A binder for this site on cytidylate kinase from Eubacteriales faced a mixed chemical problem. It had to cover leucine, isoleucine and valine side chains on a helix and an adjoining loop, while accommodating the polar and acidic groups around them.

Target sequence: MRVGFFTERSYIYMIITIARKCGCDADTIGRAVAEKYHLHFMDREAIAAGAKEAGCYDEYEEFYSERPVNSLLYSIVMETEEDNVLHDTPARALTFIDRLPLEDGCEGYVIQGRCANFAFQGRDDVVSVFLTANDAFCVDTVADTHGVSARKAKTVVRETNDNRKTYHKYYTGQEWGQAENYDLCLNVAKLGVDGVIAMIDSFIQNRK

Starting minibinder, 73 residues: MTKEEQVRAIIEENLRRTDDKLEKKILRLLRRQLPDEEEAREGVALFKRRKGRAPALARIYEVFKQFLAIYQQ

The predicted pose of the binder on its target:
Amino acid sequence: MRVGFFTERSYIYMIITIARKCGCDADTIGRAVAEKYHLHFMDREAIAAGAKEAGCYDEYEEFYSERPVNSLLYSIVMETEEDNVLHDTPARALTFIDRLPLEDGCEGYVIQGRCANFAFQGRDDVVSVFLTANDAFCVDTVADTHGVSARKAKTVVRETNDNRKTYHKYYTGQEWGQAENYDLCLNVAKLGVDGVIAMIDSFIQNRK
Amino acid sequence: MTKEEQVRAIIEENLRRTDDKLEKKILRLLRRQLPDEEEAREGVALFKRRKGRAPALARIYEVFKQFLAIYQQ
């Protein structure tokens, strides 16, 4: 049998999901991962644009926009969690991604946020990553990238992380950043961009 | 009647009429934390996608539509 290395690897569809603490330089990492694996990077704007093109944006607008969850609806979802009738939004809202036509040379997607680890759980063609770092690193990163004081950056980090935690719990019932819900939880402060890519590569090469 | 009083009246009427445990749980939350217009709009969206999953959720969807109609007068 003749098998080309690049031919078989090039035809294997893959999704990498990236969830992250605020201040982990996740956009830089996500784009670098996408470039290495020939994947299309889907941040908030790209996901919303794809959903609009697919005709499903209006149905799940609150989900795509990451609008802060109000306390009343949060309470309703938490009180009805045992009935399991409200937690299917991530899978329904992101399913269009599998149906998007792939451009030449594109092998799949990097999906940033939107509970994508939950939406695509249990699939052999998915790698789920949570990017983390100590709070001081995250605050310094936000202060530099936003051009703000350390005090302002600390507020941004706290509020963003709190919103992501509430959002994830609301749509999935799972704890945001809980290690059991991801294939990899990676310390960006220790690894840097190249280190994160190396760990993802090692996981892909060694998984069953 | 104020819009708040109208919304509360809808909640109380539905609580009197239902025996469904799920509907009662949701209605009691609505009574305790009365929804404003934005919450009514968001509730319509949430339960529109869920109304087919249980009869109680279909009734809650109608309740949220009534709230939104009151606020949009």

All structures and effects on binding were computed, and none was measured. Each step made one replacement in the reference, the best binder up to that point.

## Step 1: Position 53

Replacing Arg53 with Glu, in binder helix 3, came out level with the start in the prediction. A salt bridge to target Asp88 gave way to a like-charge pairing, but an unfavorable approach to target Arg92 disappeared. The effects may have cancelled, and the start remained the reference.

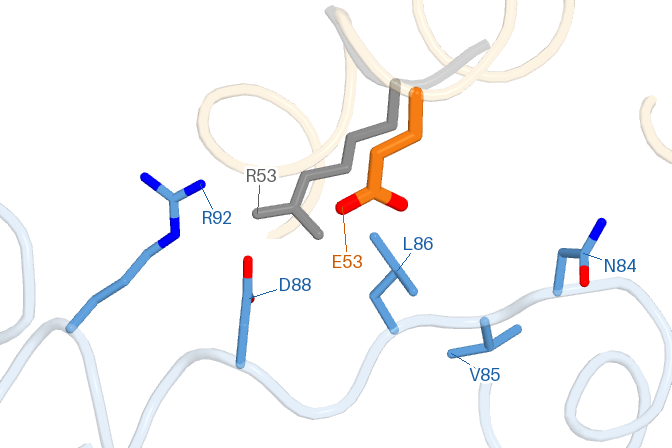
Arg53 to Glu near target Asp88 and Arg92, with the old side chain gray, the new one orange and target residues blue. Here and below, any dashes link polar atoms that lie close in one sampled model; the discussion ignores those that don't recur across predictions.

## Step 2: Position 47

Phe47 to Trp, also in helix 3, left the prediction essentially unchanged and was not kept. The larger ring rested against target Ile76, which phenylalanine had only grazed, but the added nonpolar contact brought no evident advantage.

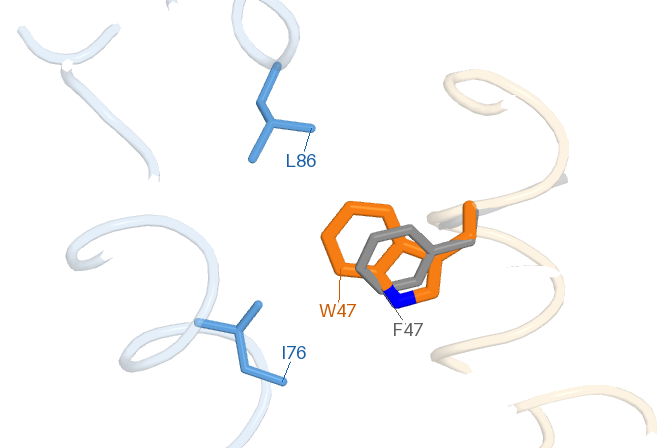
Phe47 to Trp beside target Ile76 and Leu86.

## Step 3: Position 33

Gln33 to Tyr, in the loop after binder helix 2, came out behind in the prediction. Glutamine had hydrogen-bonded to target Ser71 and lain against Leu72. The variant could not be placed reliably, so a poor fit of the rigid ring was only an inference.

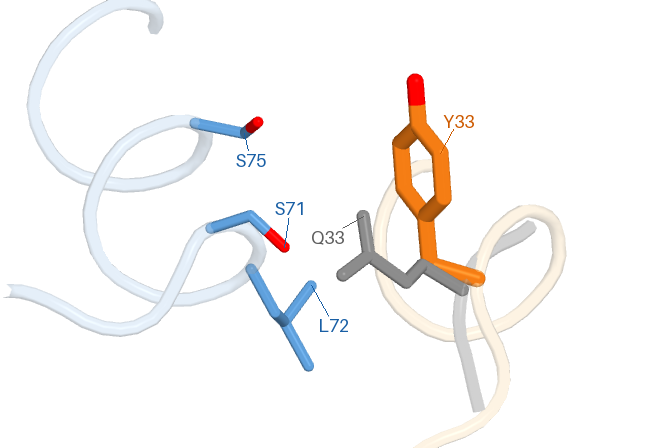
Gln33 to Tyr with target Ser71, Leu72 and Ser75.

## Step 4: Position 53

Arg53 to Lys came out even with the reference, and arginine stayed. Lysine preserved the positive charge and the modelled salt bridge to target Asp88. Since glutamate had also been tolerated, charge here seemed to matter little.

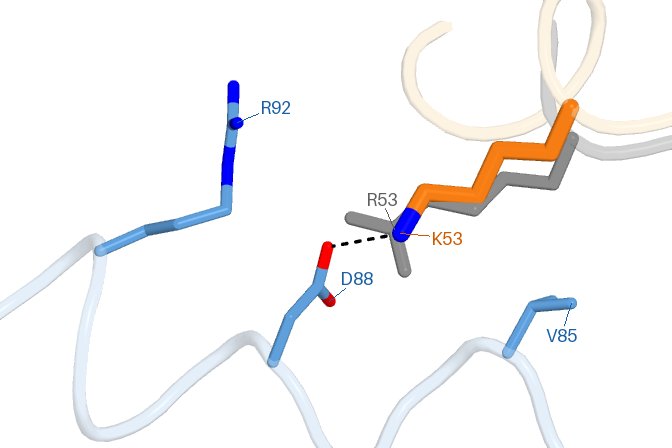
Arg53 to Lys near target Val85, Asp88 and Arg92.

## Step 5: Position 33

Gln33 to Met finished level in the prediction and was set aside. Methionine gave up the hydrogen bond to target Ser71 but touched both it and Leu72. A flexible, unbranched chain apparently served here even without that bond.

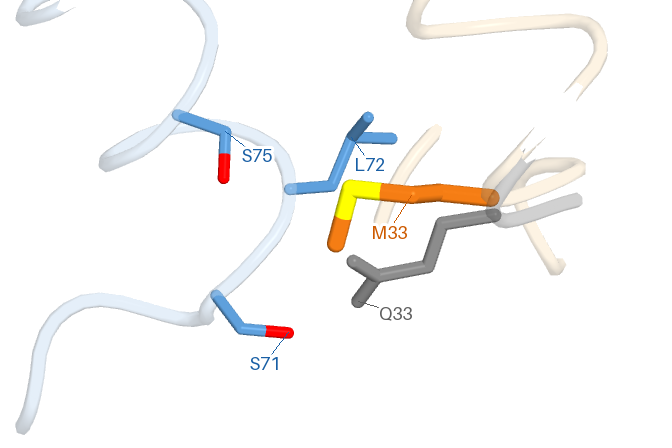
Gln33 to Met with target Ser71, Leu72 and Ser75.

## Step 6: Position 45

Ala45 to Gly, in helix 3, came out far behind in the prediction. Alanine had only brushed target Glu62, and the variant had no dependable bound arrangement, so contacts did not explain the loss. Glycine's backbone freedom may have destabilized the helix.

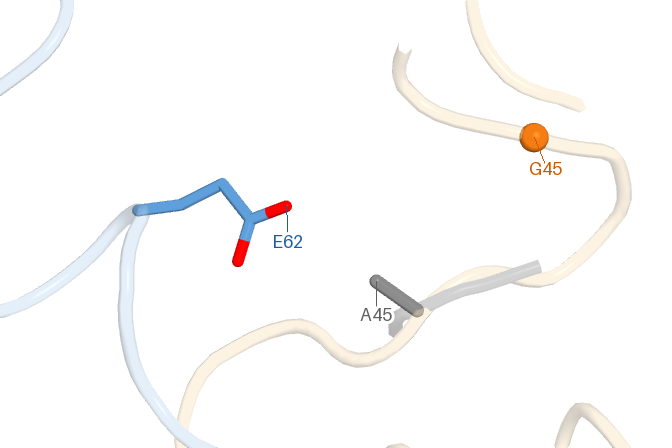
Ala45 to Gly, overlaid on the earlier design's pose, near target Glu62.

## Step 7: Position 46

With Leu46 to Lys, the binder fell behind the reference. Leucine had sat lightly against target Leu73 and Tyr170. The variant's modelled placement was uncertain, but a charge in these largely nonpolar surroundings would plausibly be costly to strip of water.

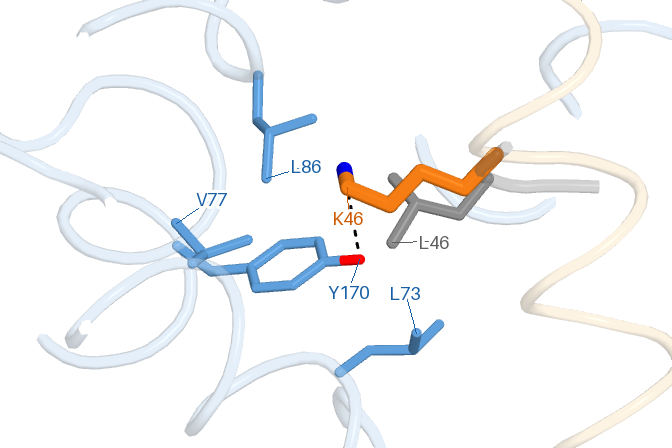
Leu46 to Lys among target Leu73, Val77, Leu86 and Tyr170.

## Step 8: Position 49

Arg49 to Gly made no appreciable difference to the prediction, leaving the start as the reference. Contacts with target Glu59 and Tyr60 vanished and were apparently dispensable. Helix 3 thus tolerated glycine here, just one turn from position 45.

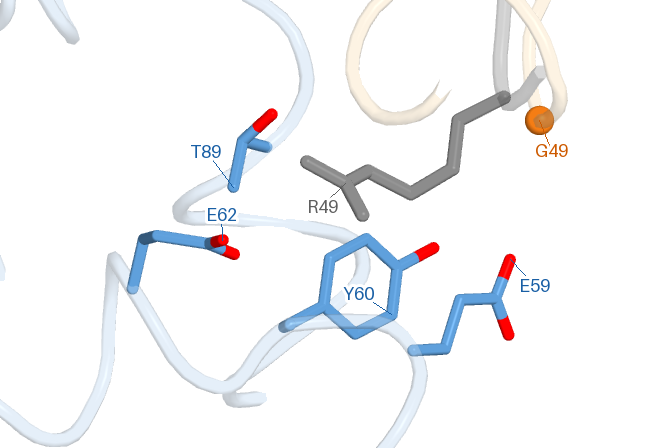
Arg49 to Gly near target Glu59, Tyr60, Glu62 and Thr89.

## Step 9: Position 39

Glu39 to Asp, early in helix 3, came out far ahead in the prediction. Glutamate had simply leaned on target Asn70 and Leu72, whereas aspartate hydrogen-bonded to Asn70 and still touched Leu72. Removing one methylene probably positioned the same charge better. Elsewhere, binder Lys25 exchanged a hydrogen bond to the backbone of target Glu79 for a salt bridge with Asp83. Asp39 was carried forward.

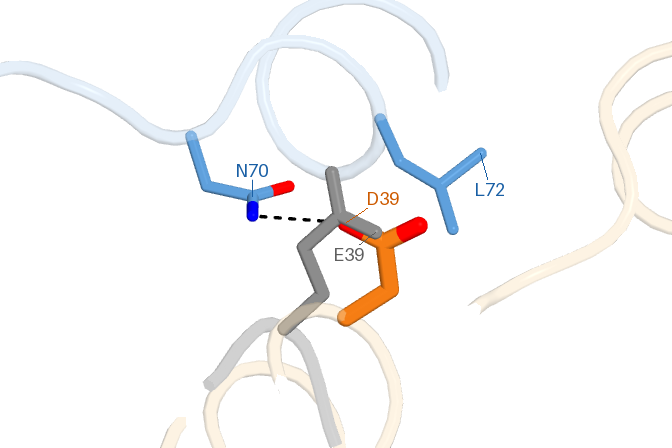
Glu39 to Asp beside target Asn70 and Leu72.

## Step 10: Position 64

Phe64 to Tyr, in binder helix 4, came out behind the new reference. Phenylalanine had packed against target Ile76, while tyrosine only skimmed Leu72, Leu73 and Ile76. Binder Glu42 also lost a modelled salt bridge to target Arg67. The added hydroxyl may have suited the nonpolar patch poorly.

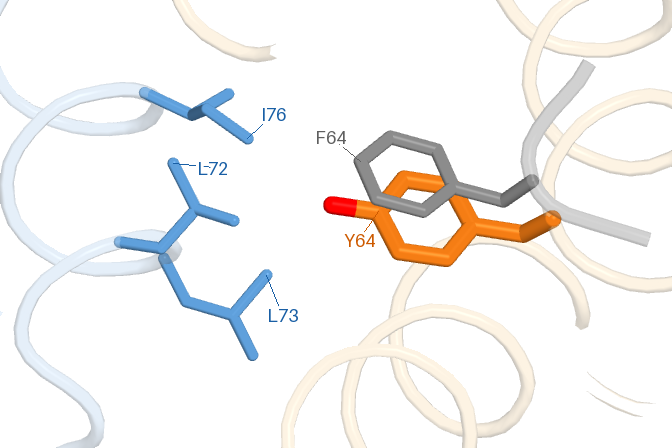
Phe64 to Tyr facing target Leu72, Leu73 and Ile76.

## Step 11: Position 39

The prediction put Asp39 to Met far behind. No trustworthy complex emerged, but methionine lacked the carboxylate that had bonded to target Asn70. Together with the glutamate result, this suggested a preference for a short hydrogen-bonding side chain.

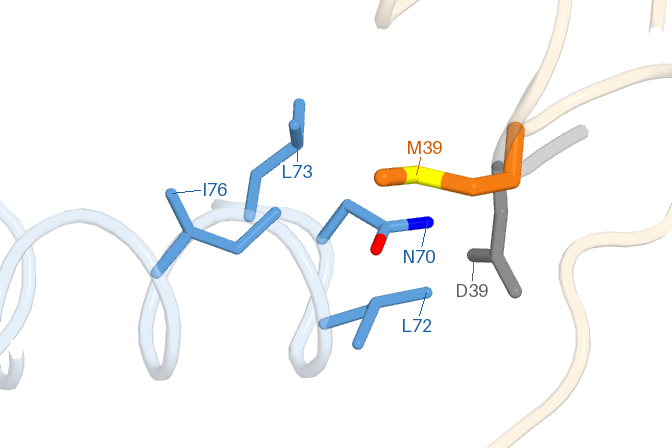
Asp39 to Met near target Asn70, Leu72, Leu73 and Ile76.

## Step 12: Position 30

Leu30 to Tyr, in helix 2, came out far behind in the prediction. Leucine had met target Leu72 in a simple aliphatic contact. The longer, polar-tipped ring may not have fitted, although the variant's position was too uncertain to show this.

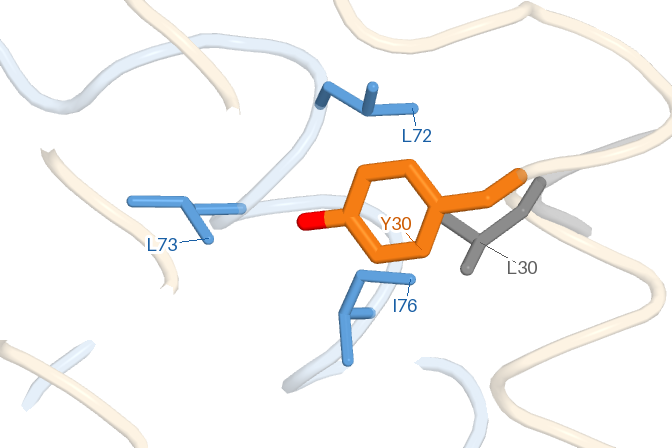
Leu30 to Tyr facing target Leu72, Leu73 and Ile76.

## Step 13: Position 29

Leu29 to Val, in helix 2, came out ahead in the prediction and joined Asp39 in the reference. Valine kept the contacts with target Ser75, Ile76 and Glu79 but no longer reached Leu72, which binder Phe64 now touched. The smaller side chain may have let the helices settle together more comfortably.

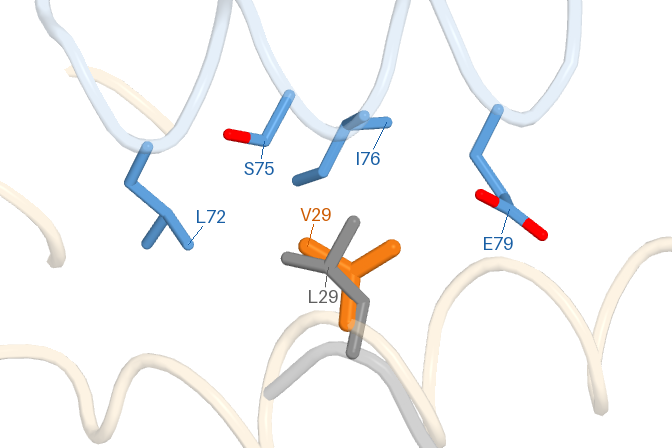
Leu29 to Val with target Leu72, Ser75, Ile76 and Glu79.

## Step 14: Position 50

Arg50 to His, in helix 3, moved the design ahead in the prediction and was retained. Arginine had touched target Leu86, formed a salt bridge with Asp88 and hydrogen-bonded to Thr89. Histidine lay against Leu86 and Asp88 and bonded to the latter's backbone, while binder Arg49 took over the bond to Thr89. A more compact residue seemed to suit this target loop.

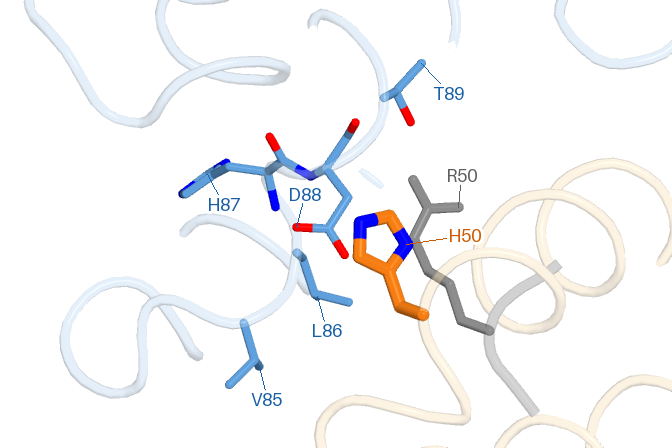
Arg50 to His beside target Leu86, Asp88 and Thr89.

## Step 15: Position 46

Leu46 to Phe came out behind in the prediction, so leucine stayed. The ring kept the contact with target Leu73 and also reached Leu86, but binder Arg49 and His50 lost their respective hydrogen bonds to target Thr89 and Asp88. Its bulk may have displaced these neighbors.

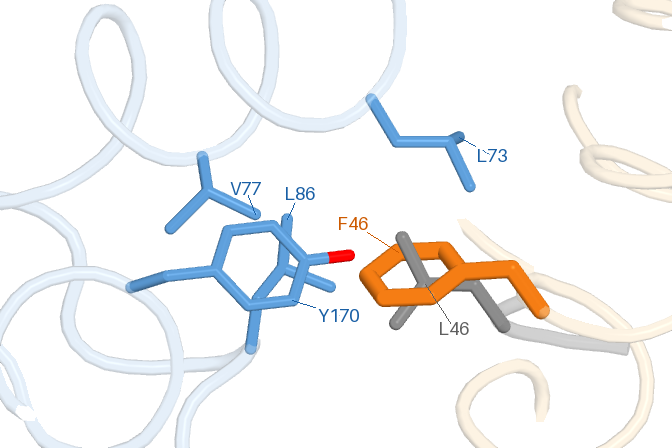
Leu46 to Phe among target Leu73, Val77, Leu86 and Tyr170.

## Step 16: Position 50

His50 to Leu came out about level with the reference and was not adopted. Leucine held the modelled contact with target Leu86 but lost those with Asp88. Histidine's advantage over arginine therefore probably owed more to smaller size or reduced charge than to its hydrogen bond.

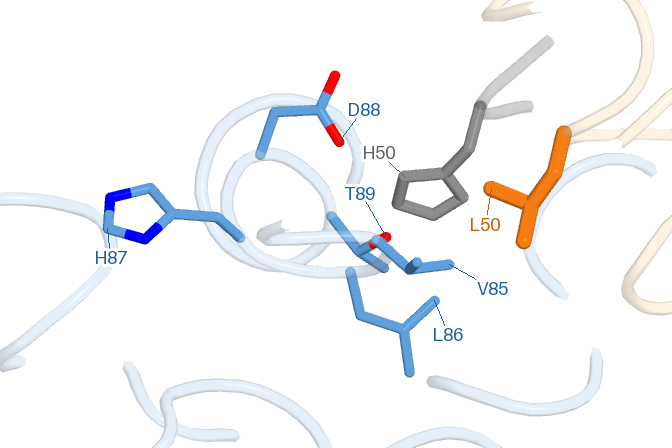
His50 to Leu beside target Leu86, Asp88 and Thr89.

## The resulting design

The best design combined Glu39 to Asp, Leu29 to Val and Arg50 to His. It came out far ahead of the start in the prediction, with a confidently modelled interface.

Final sequence: MTKEEQVRAIIEENLRRTDDKLEKKILRVLRRQLPDEEDAREGVALFKRHKGRAPALARIYEVFKQFLAIYQQ

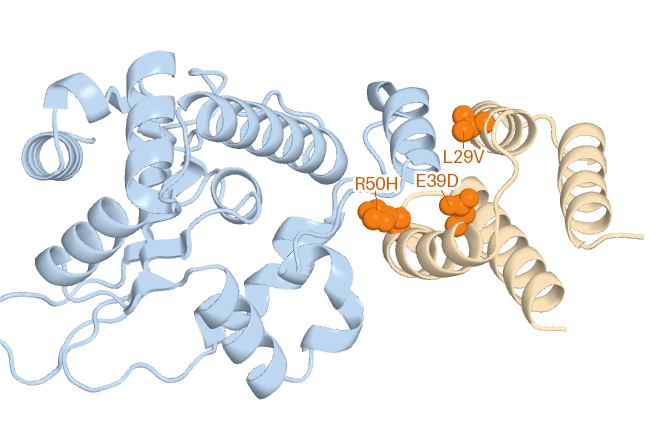
The final complex, with the target pale blue, the binder pale orange and side chains that differ from the start as orange spheres.

The predictions favored a nonpolar core against the target helix bearing Leu72, Leu73, Ile76 and Thr80, supplied by binder Leu22, Ile26, Val29, Leu30, Pro35, Leu46 and Phe47. Beside that core, they favored a short hydrogen-bond acceptor at binder position 39, facing target Asn70, and a moderately sized histidine or leucine at position 50, against target Leu86. Binder Lys25 paired with target Asp83, and binder Leu57 covered target Val85 and Leu86, although neither was varied.

Within the binder, valine was preferred to leucine at position 29 and a flexible chain suited position 33, while positions 47, 49 and 53 tolerated the replacements tried. The predictions argued against tyrosine at 30, 33 or 64, methionine at 39, glycine at 45, and either a positive charge or an aromatic ring at 46.